# Engineering an antibody Fv against YafY

The target is YafY, a putative DNA-binding transcriptional regulator from Nocardioidaceae; the sequence used may represent a single domain. Its binding site spans strands and loops, mixing aromatic and aliphatic side chains with charged ones.

Target sequence: MDVVVNEARLNRTVLLTARESDGSTETREVEPYSIRPGAAGKPDRLFAYCLQRASIRSWHLVNLISAEATGNPFEPRWAVEL

Starting Fv: VH: EVQLVESGGGLVQPGRSLRLSCAASGFTFSDHMMHWVRQVPGKGLEWVSGINGKGSITGYVKSVKGRFTISRDNAKNSLYLQMNSLRAEDTALYYCVKLGPRPDSLLENTSWGQGTLVTVSS VL: DIQMTQSPSTLSASVGDRVTITCRASQSVDDFLAWYQQKPGKAPKFLIYKASTLNRGTPSRFSGSGDGTEFSLTISSLQPDDFATYYCLEARNGRLTFGQGTKVEIK

Predicted complex (target, then binder):
Amino acid sequence: MDVVVNEARLNRTVLLTARESDGSTETREVEPYSIRPGAAGKPDRLFAYCLQRASIRSWHLVNLISAEATGNPFEPRWAVEL
Amino acid sequence: EVQLVESGGGLVQPGRSLRLSCAASGFTFSDHMMHWVRQVPGKGLEWVSGINGKGSITGYVKSVKGRFTISRDNAKNSLYLQMNSLRAEDTALYYCVKLGPRPDSLLENTSWGQGTLVTVSS
Amino acid sequence: DIQMTQSPSTLSASVGDRVTITCRASQSVDDFLAWYQQKPGKAPKFLIYKASTLNRGTPSRFSGSGDGTEFSLTISSLQPDDFATYYCLEARNGRLTFGQGTKVEIK
Repeated sequence: MDVVVNEARLNRTVLLTARESDGSTETREVEPYSIRPGAAGKPDRLFAYCLQRASIRSWHLVNLISAEATGNPFEPRWAVEL
Repeated sequence: EVQLVESGGGLVQPGRSLRLSCAASGFTFSDHMMHWVRQVPGKGLEWVSGINGKGSITGYVKSVKGRFTISRDNAKNSLYLQMNSLRAEDTALYYCVKLGPRPDSLLENTSWGQGTLVTVSS
Repeated sequence: DIQMTQSPSTLSASVGDRVTITCRASQSVDDFLAWYQQKPGKAPKFLIYKASTLNRGTPSRFSGSGDGTEFSLTISSLQPDDFATYYCLEARNGRLTFGQGTKVEIK
């Protein structure tokens, strides 16, 4: 999480590796924006724009495996609140 | 109270231009992604264009790309749509639409203006 | 681009009926889906967001369900004020995608 917060504040993308609902592990380049509490009893969620899907997604924090800095800049679509 | 007031619609001939305006109040305008959505009378809703709060990222439906330009003036709380090379199929009621300010709340508390009618006819 | 397909296109019903409208996305939109109501000559009215969360002021007879690609809007007991056209909407990529609409008419 420190990598995600630090790179997002610099408007730089992150390679995010996470466990998906089908049990697979996926790595995506993302523009990170915010972390929000989950609905009642659900885990906290990271909201980020996925470059491969060209859309905003959320990830449960408990499913995040790793985050790596890319050095690639992004123009914010929304305010970064990290 | 959120208010969105569109203006600038009218009757124009094909190939001509028109500029729509939307005056916004009741919220921090620069925090919100703004959109133009149109509706042909008796038909469904069609997204036309969108712009982020800063004004640095824009998007367009394929049928208007290259002809329409969305812009905003955050100092005047105003959203614009410059419509060039108008066609008969651009005839519609054009709505100004406010989304929420964050990716986790985009569809929460959306607001729509009353619309401004654009008629493109010989 | 995402396509949003609603069914049915038109639905005839009586006051008191339970009605269900469906919306299918061509690719997952997670729970980033909203439902709107529109009456002739009026701007769309916001009903439901996050697929199932009622907007403030939406009557409790409205409910939404689904995530991913399949969604539904249900009116448990149709009231006279509910005869209108309903749209689903997603907005994940900074653009808005609407379903084609479902007109709910009096039988």

All structures and binding effects here are computed predictions, and experiments might show otherwise. Antibody residues are marked HC (heavy chain) or LC (light chain) and numbered sequentially along each chain; unmarked residues belong to the target. Each candidate is compared with the parent sequence, the best design so far.

## 1. LC phenylalanine 32 to tyrosine

Changing LC phenylalanine 32 to tyrosine leaves predicted binding about the same. In CDR-L1, the phenylalanine rests against Phe47 and Ile56. Tyrosine keeps only the Ile56 contact, and LC Asp31 loses its salt bridge to Arg45. The contacts do not explain why these losses cost so little. The parent sequence stays.

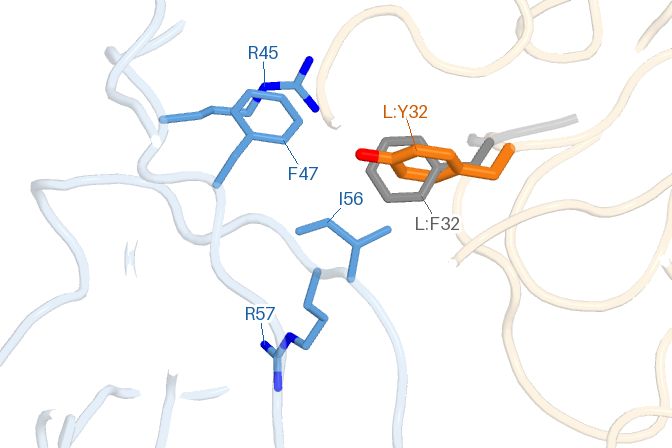
LC phenylalanine 32 (gray) to tyrosine (orange), with target Arg45, Phe47 and Ile56 in blue. These views use one predicted model apiece and draw its polar contacts as dashes; the text goes by what most predictions agree on, which may be fewer bonds.

## 2. HC aspartate 104 to leucine

With HC aspartate 104 changed to leucine, the Fv is predicted to bind far more weakly. This CDR-H3 aspartate lies against Phe47 and forms a salt bridge with Arg36. Leucine cannot pair with that charge, but the candidate has no reliably modelled binding position, so the cause is uncertain.

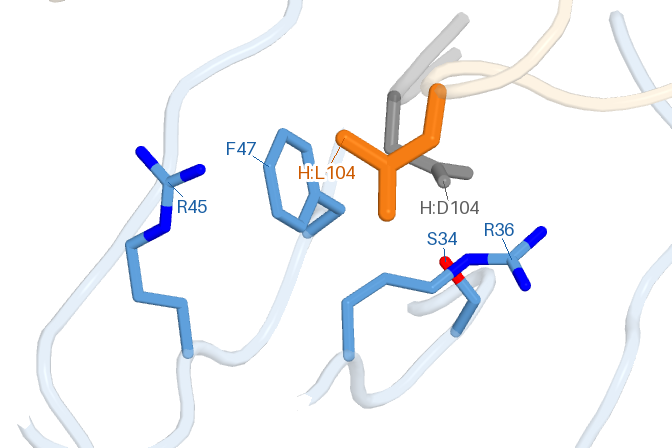
HC aspartate 104 to leucine, with target Ser34, Arg36 and Phe47.

## 3. HC asparagine 52 to proline and aspartate 104 to glutamine

Mutating HC asparagine 52 to proline and HC aspartate 104 to glutamine is disfavored by the calculation. In CDR-H2, proline gives up the asparagine's hydrogen bond to the Pro76 backbone, and HC Lys54 and HC Ser56 release Glu75. Glutamine trades the Arg36 salt bridge for a hydrogen bond to Ser34, while HC Arg102 gains a salt bridge to Glu81. Either mutation, or both, could be responsible.

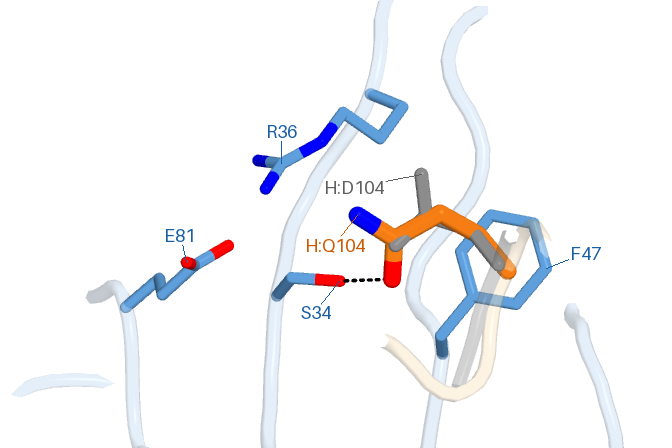
HC aspartate 104 to glutamine, with target Ser34, Arg36, Phe47 and Glu81.

## 4. HC proline 101 to tyrosine

The mutation of HC proline 101 to tyrosine is expected to reduce affinity. Proline only grazes Trp78, and the new complex is too uncertain to interpret. The proline ring may matter chiefly for shaping CDR-H3.

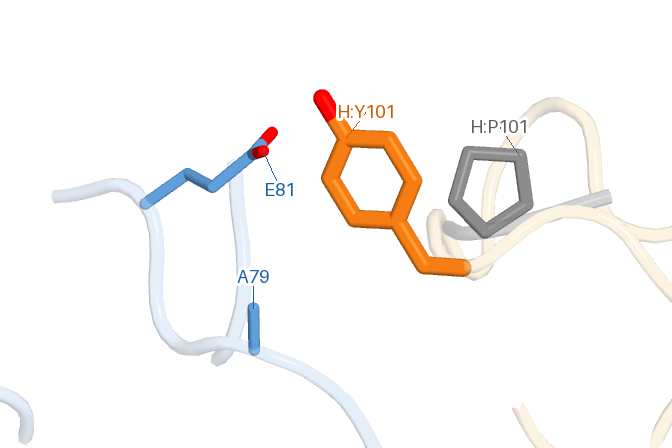
HC proline 101 to tyrosine, with target Ala79 and Glu81.

## 5. HC serine 56 to leucine and proline 103 to lysine

Changing HC serine 56 to leucine and HC proline 103 to lysine gives a candidate far inferior by the score. The serine hydrogen-bonds to Glu75, while the proline nestles among Tyr33, Ile56 and Trp78. Removing a hydroxyl and placing a charge among hydrophobic groups could each hurt, but no dependable complex emerges and their effects cannot be separated.

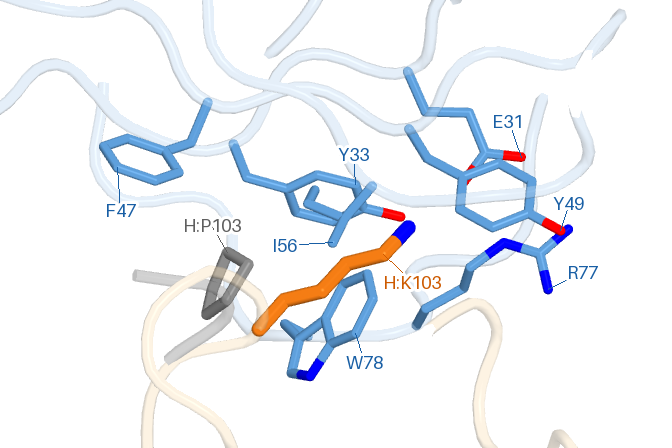
HC proline 103 to lysine, overlaid on the parent's pose, with target Tyr33, Ile56 and Trp78.

## 6. LC arginine 92 to threonine

With LC arginine 92 mutated to threonine, the Fv is predicted to bind more tightly. This CDR-L3 position loses its contacts with Ser55 but keeps its packing and backbone-to-backbone hydrogen bond with Ile56. LC Gln27 now hydrogen-bonds to Ser55, and the LC Ser28 backbone to Arg53. A shorter, neutral side chain may let CDR-L1 approach this arginine-rich surface. The candidate becomes the parent sequence.

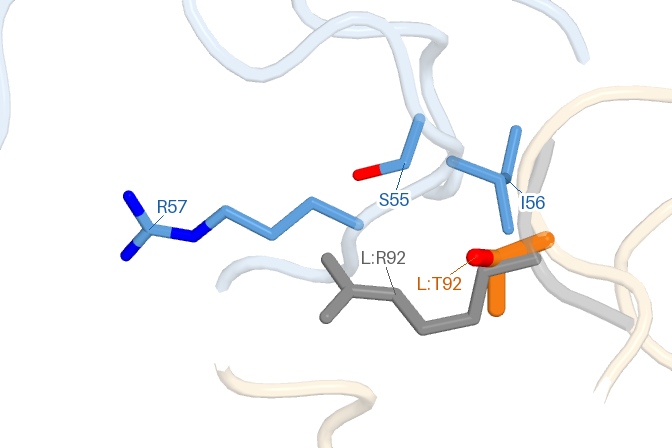
LC arginine 92 to threonine, with target Ser55, Ile56 and Arg57.

## 7. HC aspartate 104 to leucine

In the new parent sequence, HC aspartate 104 to leucine is expected to reduce affinity. Leucine still touches Arg36 and Phe47, but the salt bridge disappears, LC Lys50 comes near Arg36, and LC Thr92 loses its packing against Ile56. Aspartate plausibly offsets the positive charges that this Fv brings close to Arg36.

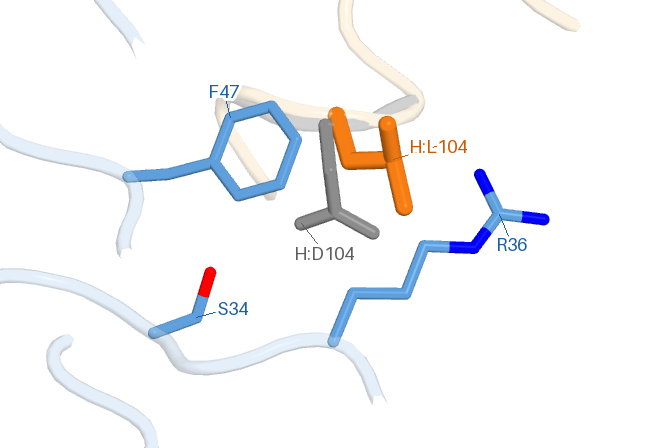
HC aspartate 104 to leucine, with target Ser34, Arg36 and Phe47.

## 8. LC phenylalanine 32 to methionine

The calculation favors changing LC phenylalanine 32 to methionine. Methionine keeps the contacts with Phe47 and Ile56 and drops the one phenylalanine makes with Arg57 in this parent. Elsewhere, HC Pro101 gains a backbone hydrogen bond with Ala79, HC Arg102 meets Ala79 and HC Asn52 meets Arg77, although HC Met33 leaves Trp78. A flexible hydrophobic side chain may allow the whole Fv to settle differently. The mutation is carried forward.

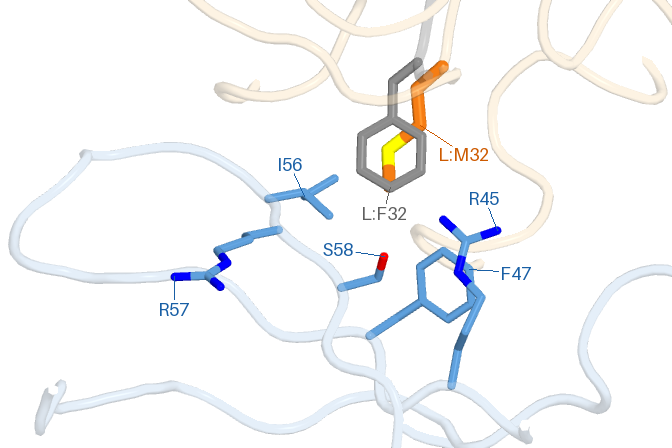
LC phenylalanine 32 to methionine, with target Phe47, Ile56 and Arg57.

## 9. HC arginine 102 to serine and aspartate 104 to glycine

Together, HC arginine 102 to serine and HC aspartate 104 to glycine are expected to enhance affinity. Serine gives up a salt bridge to Glu81, but removes a positive charge near Arg36 and hydrogen-bonds to the Ala79 backbone. Glycine surrenders the aspartate's bonds to Ser34 and Arg36, which find new hydrogen-bond partners in the HC Pro103 backbone and HC Ser105, respectively. HC Met33 returns to Trp78.

The aspartate may become dispensable once the nearby arginine is gone, though neither mutation can be credited alone. Both enter the parent sequence.

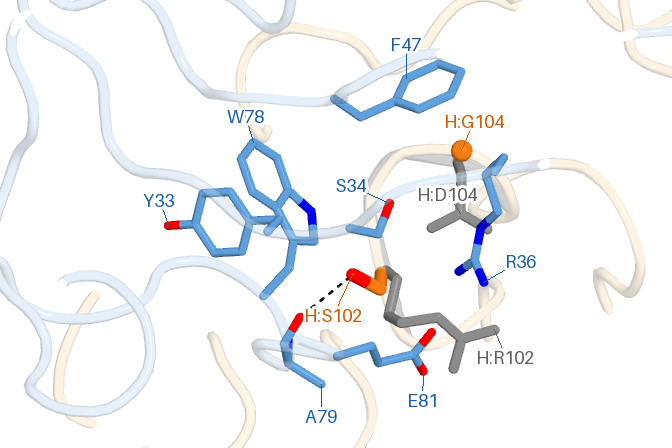
HC arginine 102 to serine and aspartate 104 to glycine, with target Ser34, Arg36, Ala79 and Glu81.

## 10. LC glycine 94 to alanine

Mutating LC glycine 94 to alanine makes little difference to predicted affinity. The added methyl group in CDR-L3 rests on Trp78, which glycine scarcely reaches. This extra contact brings no clear benefit, and glycine stays.

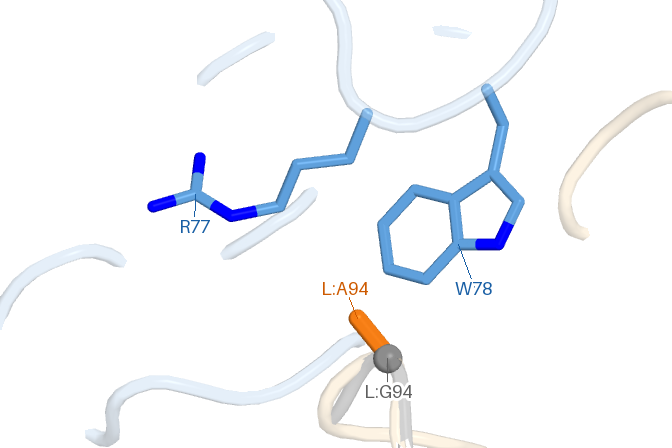
LC glycine 94 to alanine, with target Arg77 and Trp78.

## 11. HC proline 103 to isoleucine

HC proline 103 to isoleucine is strongly disfavored by the calculation. Isoleucine retains Tyr33, Ile56 and Trp78 and also reaches Phe47 and Ala48, but the backbone hydrogen bond to Ser34 is lost. HC Ser102 switches its hydrogen bonding from Ala79 to Arg36 and Glu81, and HC Met33 leaves Trp78. The extra packing seems to come at the expense of loop geometry.

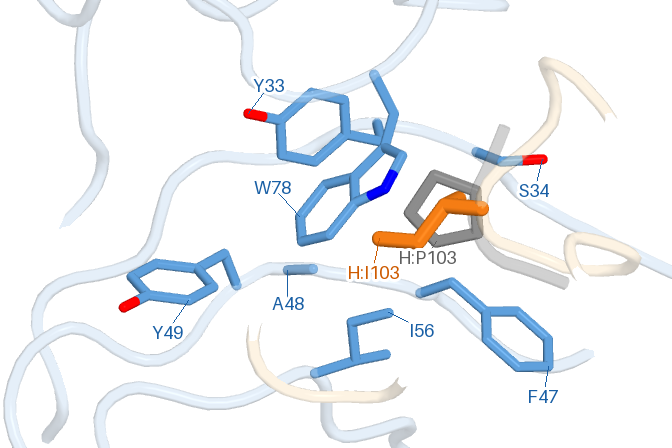
HC proline 103 to isoleucine, with target Tyr33, Ser34, Phe47, Ile56 and Trp78.

## 12. HC proline 103 to serine

When HC proline 103 changes to serine, the Fv is predicted to bind much more weakly. The candidate cannot be placed on the target with confidence. Serine probably supplies neither the ring's backbone restraint nor its nonpolar surface for Tyr33, Ile56 and Trp78.

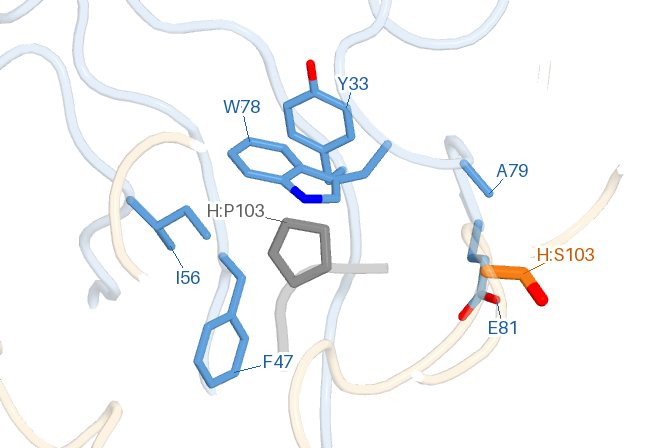
HC proline 103 to serine, overlaid on the parent's pose, with target Tyr33, Ile56 and Trp78.

## 13. HC proline 103 to aspartate

Changing HC proline 103 to aspartate is expected to reduce affinity sharply. Aspartate forms a salt bridge with Arg36, hydrogen-bonds to Ser34 and still touches Ile56. However, it loses Tyr33 and Trp78, and the loop's hydrogen bonds to Ala79 vanish. A new charge pair apparently cannot replace that fit.

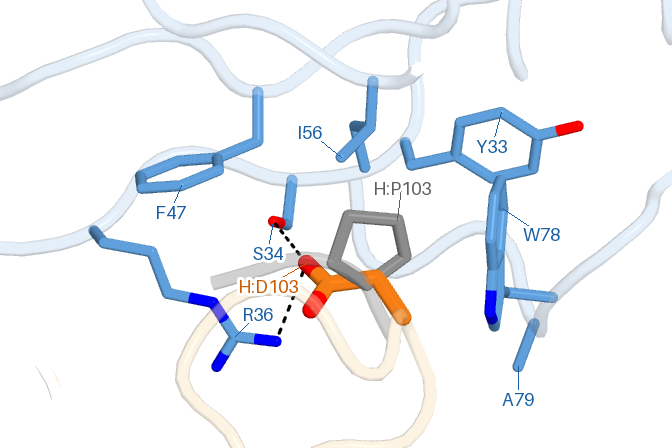
HC proline 103 to aspartate, with target Tyr33, Ser34, Arg36 and Trp78.

## 14. HC proline 103 to alanine

The candidate carrying HC proline 103 to alanine is inferior by the score. Alanine keeps Tyr33 and Trp78 but loses Ile56 and the Ser34 hydrogen bond, while HC Ser102 bonds to Glu81 instead of Ala79. The penalty is milder than for the other replacements here, perhaps because a small nonpolar group partly mimics proline.

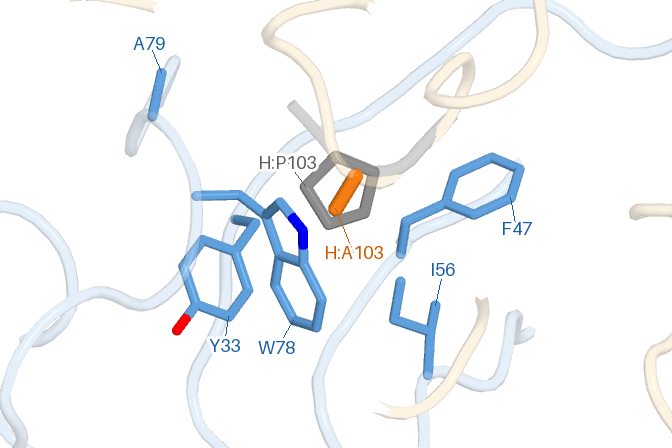
HC proline 103 to alanine, with target Tyr33, Ile56 and Trp78.

## 15. HC methionine 33 to alanine

With HC methionine 33 changed to alanine, computed binding is essentially unchanged. Shortening this CDR-H1 side chain leaves only a glancing contact with Trp78, suggesting that the methionine's packing contributes little. The parent sequence is retained.

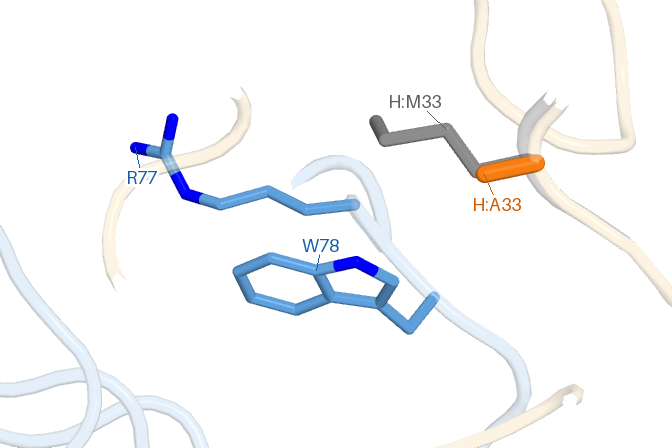
HC methionine 33 to alanine, with target Arg77 and Trp78.

## What the target asks of a binder

The best design is candidate 9, which carries LC Met32, LC Thr92, HC Ser102 and HC Gly104. It is predicted to bind far more tightly than the starting Fv, and its interface is modelled with confidence.

Final Fv: VH: EVQLVESGGGLVQPGRSLRLSCAASGFTFSDHMMHWVRQVPGKGLEWVSGINGKGSITGYVKSVKGRFTISRDNAKNSLYLQMNSLRAEDTALYYCVKLGPSPGSLLENTSWGQGTLVTVSS VL: DIQMTQSPSTLSASVGDRVTITCRASQSVDDMLAWYQQKPGKAPKFLIYKASTLNRGTPSRFSGSGDGTEFSLTISSLQPDDFATYYCLEATNGRLTFGQGTKVEIK

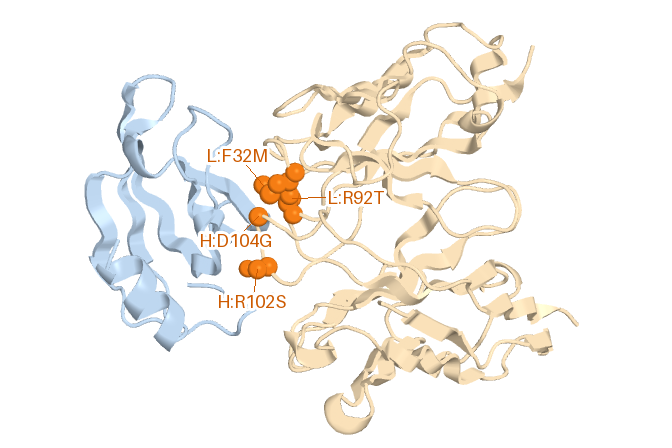
The final complex, with the target pale blue, the Fv pale orange and side chains that differ from the start as orange spheres.

The predictions most clearly favor proline at HC 103, with its ring against Tyr33, Ile56 and Trp78 and its backbone bonded to Ser34. Around it, they favor keeping HC Pro101 and pairing small, neutral residues at HC 102 and HC 104, in a loop that hydrogen-bonds to Ala79 and Arg36. In the light chain, they favor a flexible hydrophobic residue at LC 32 against Phe47 and Ile56, and a short, neutral one at LC 92 whose backbone bonds to Ile56.

Polar contacts complete the modelled interface, including HC Asn52 with Pro76, HC Lys54 and HC Ser56 with Glu75, and LC Asp31 with Arg45, although no candidate mutates these residues singly. Packing on Trp78 from HC 33 or LC 94 appears optional.

The calculations disfavor replacing either CDR-H3 proline, even for additional contacts, and placing leucine at HC 104 while HC Arg102 remains. They also suggest avoiding uncompensated positive charge near Arg36.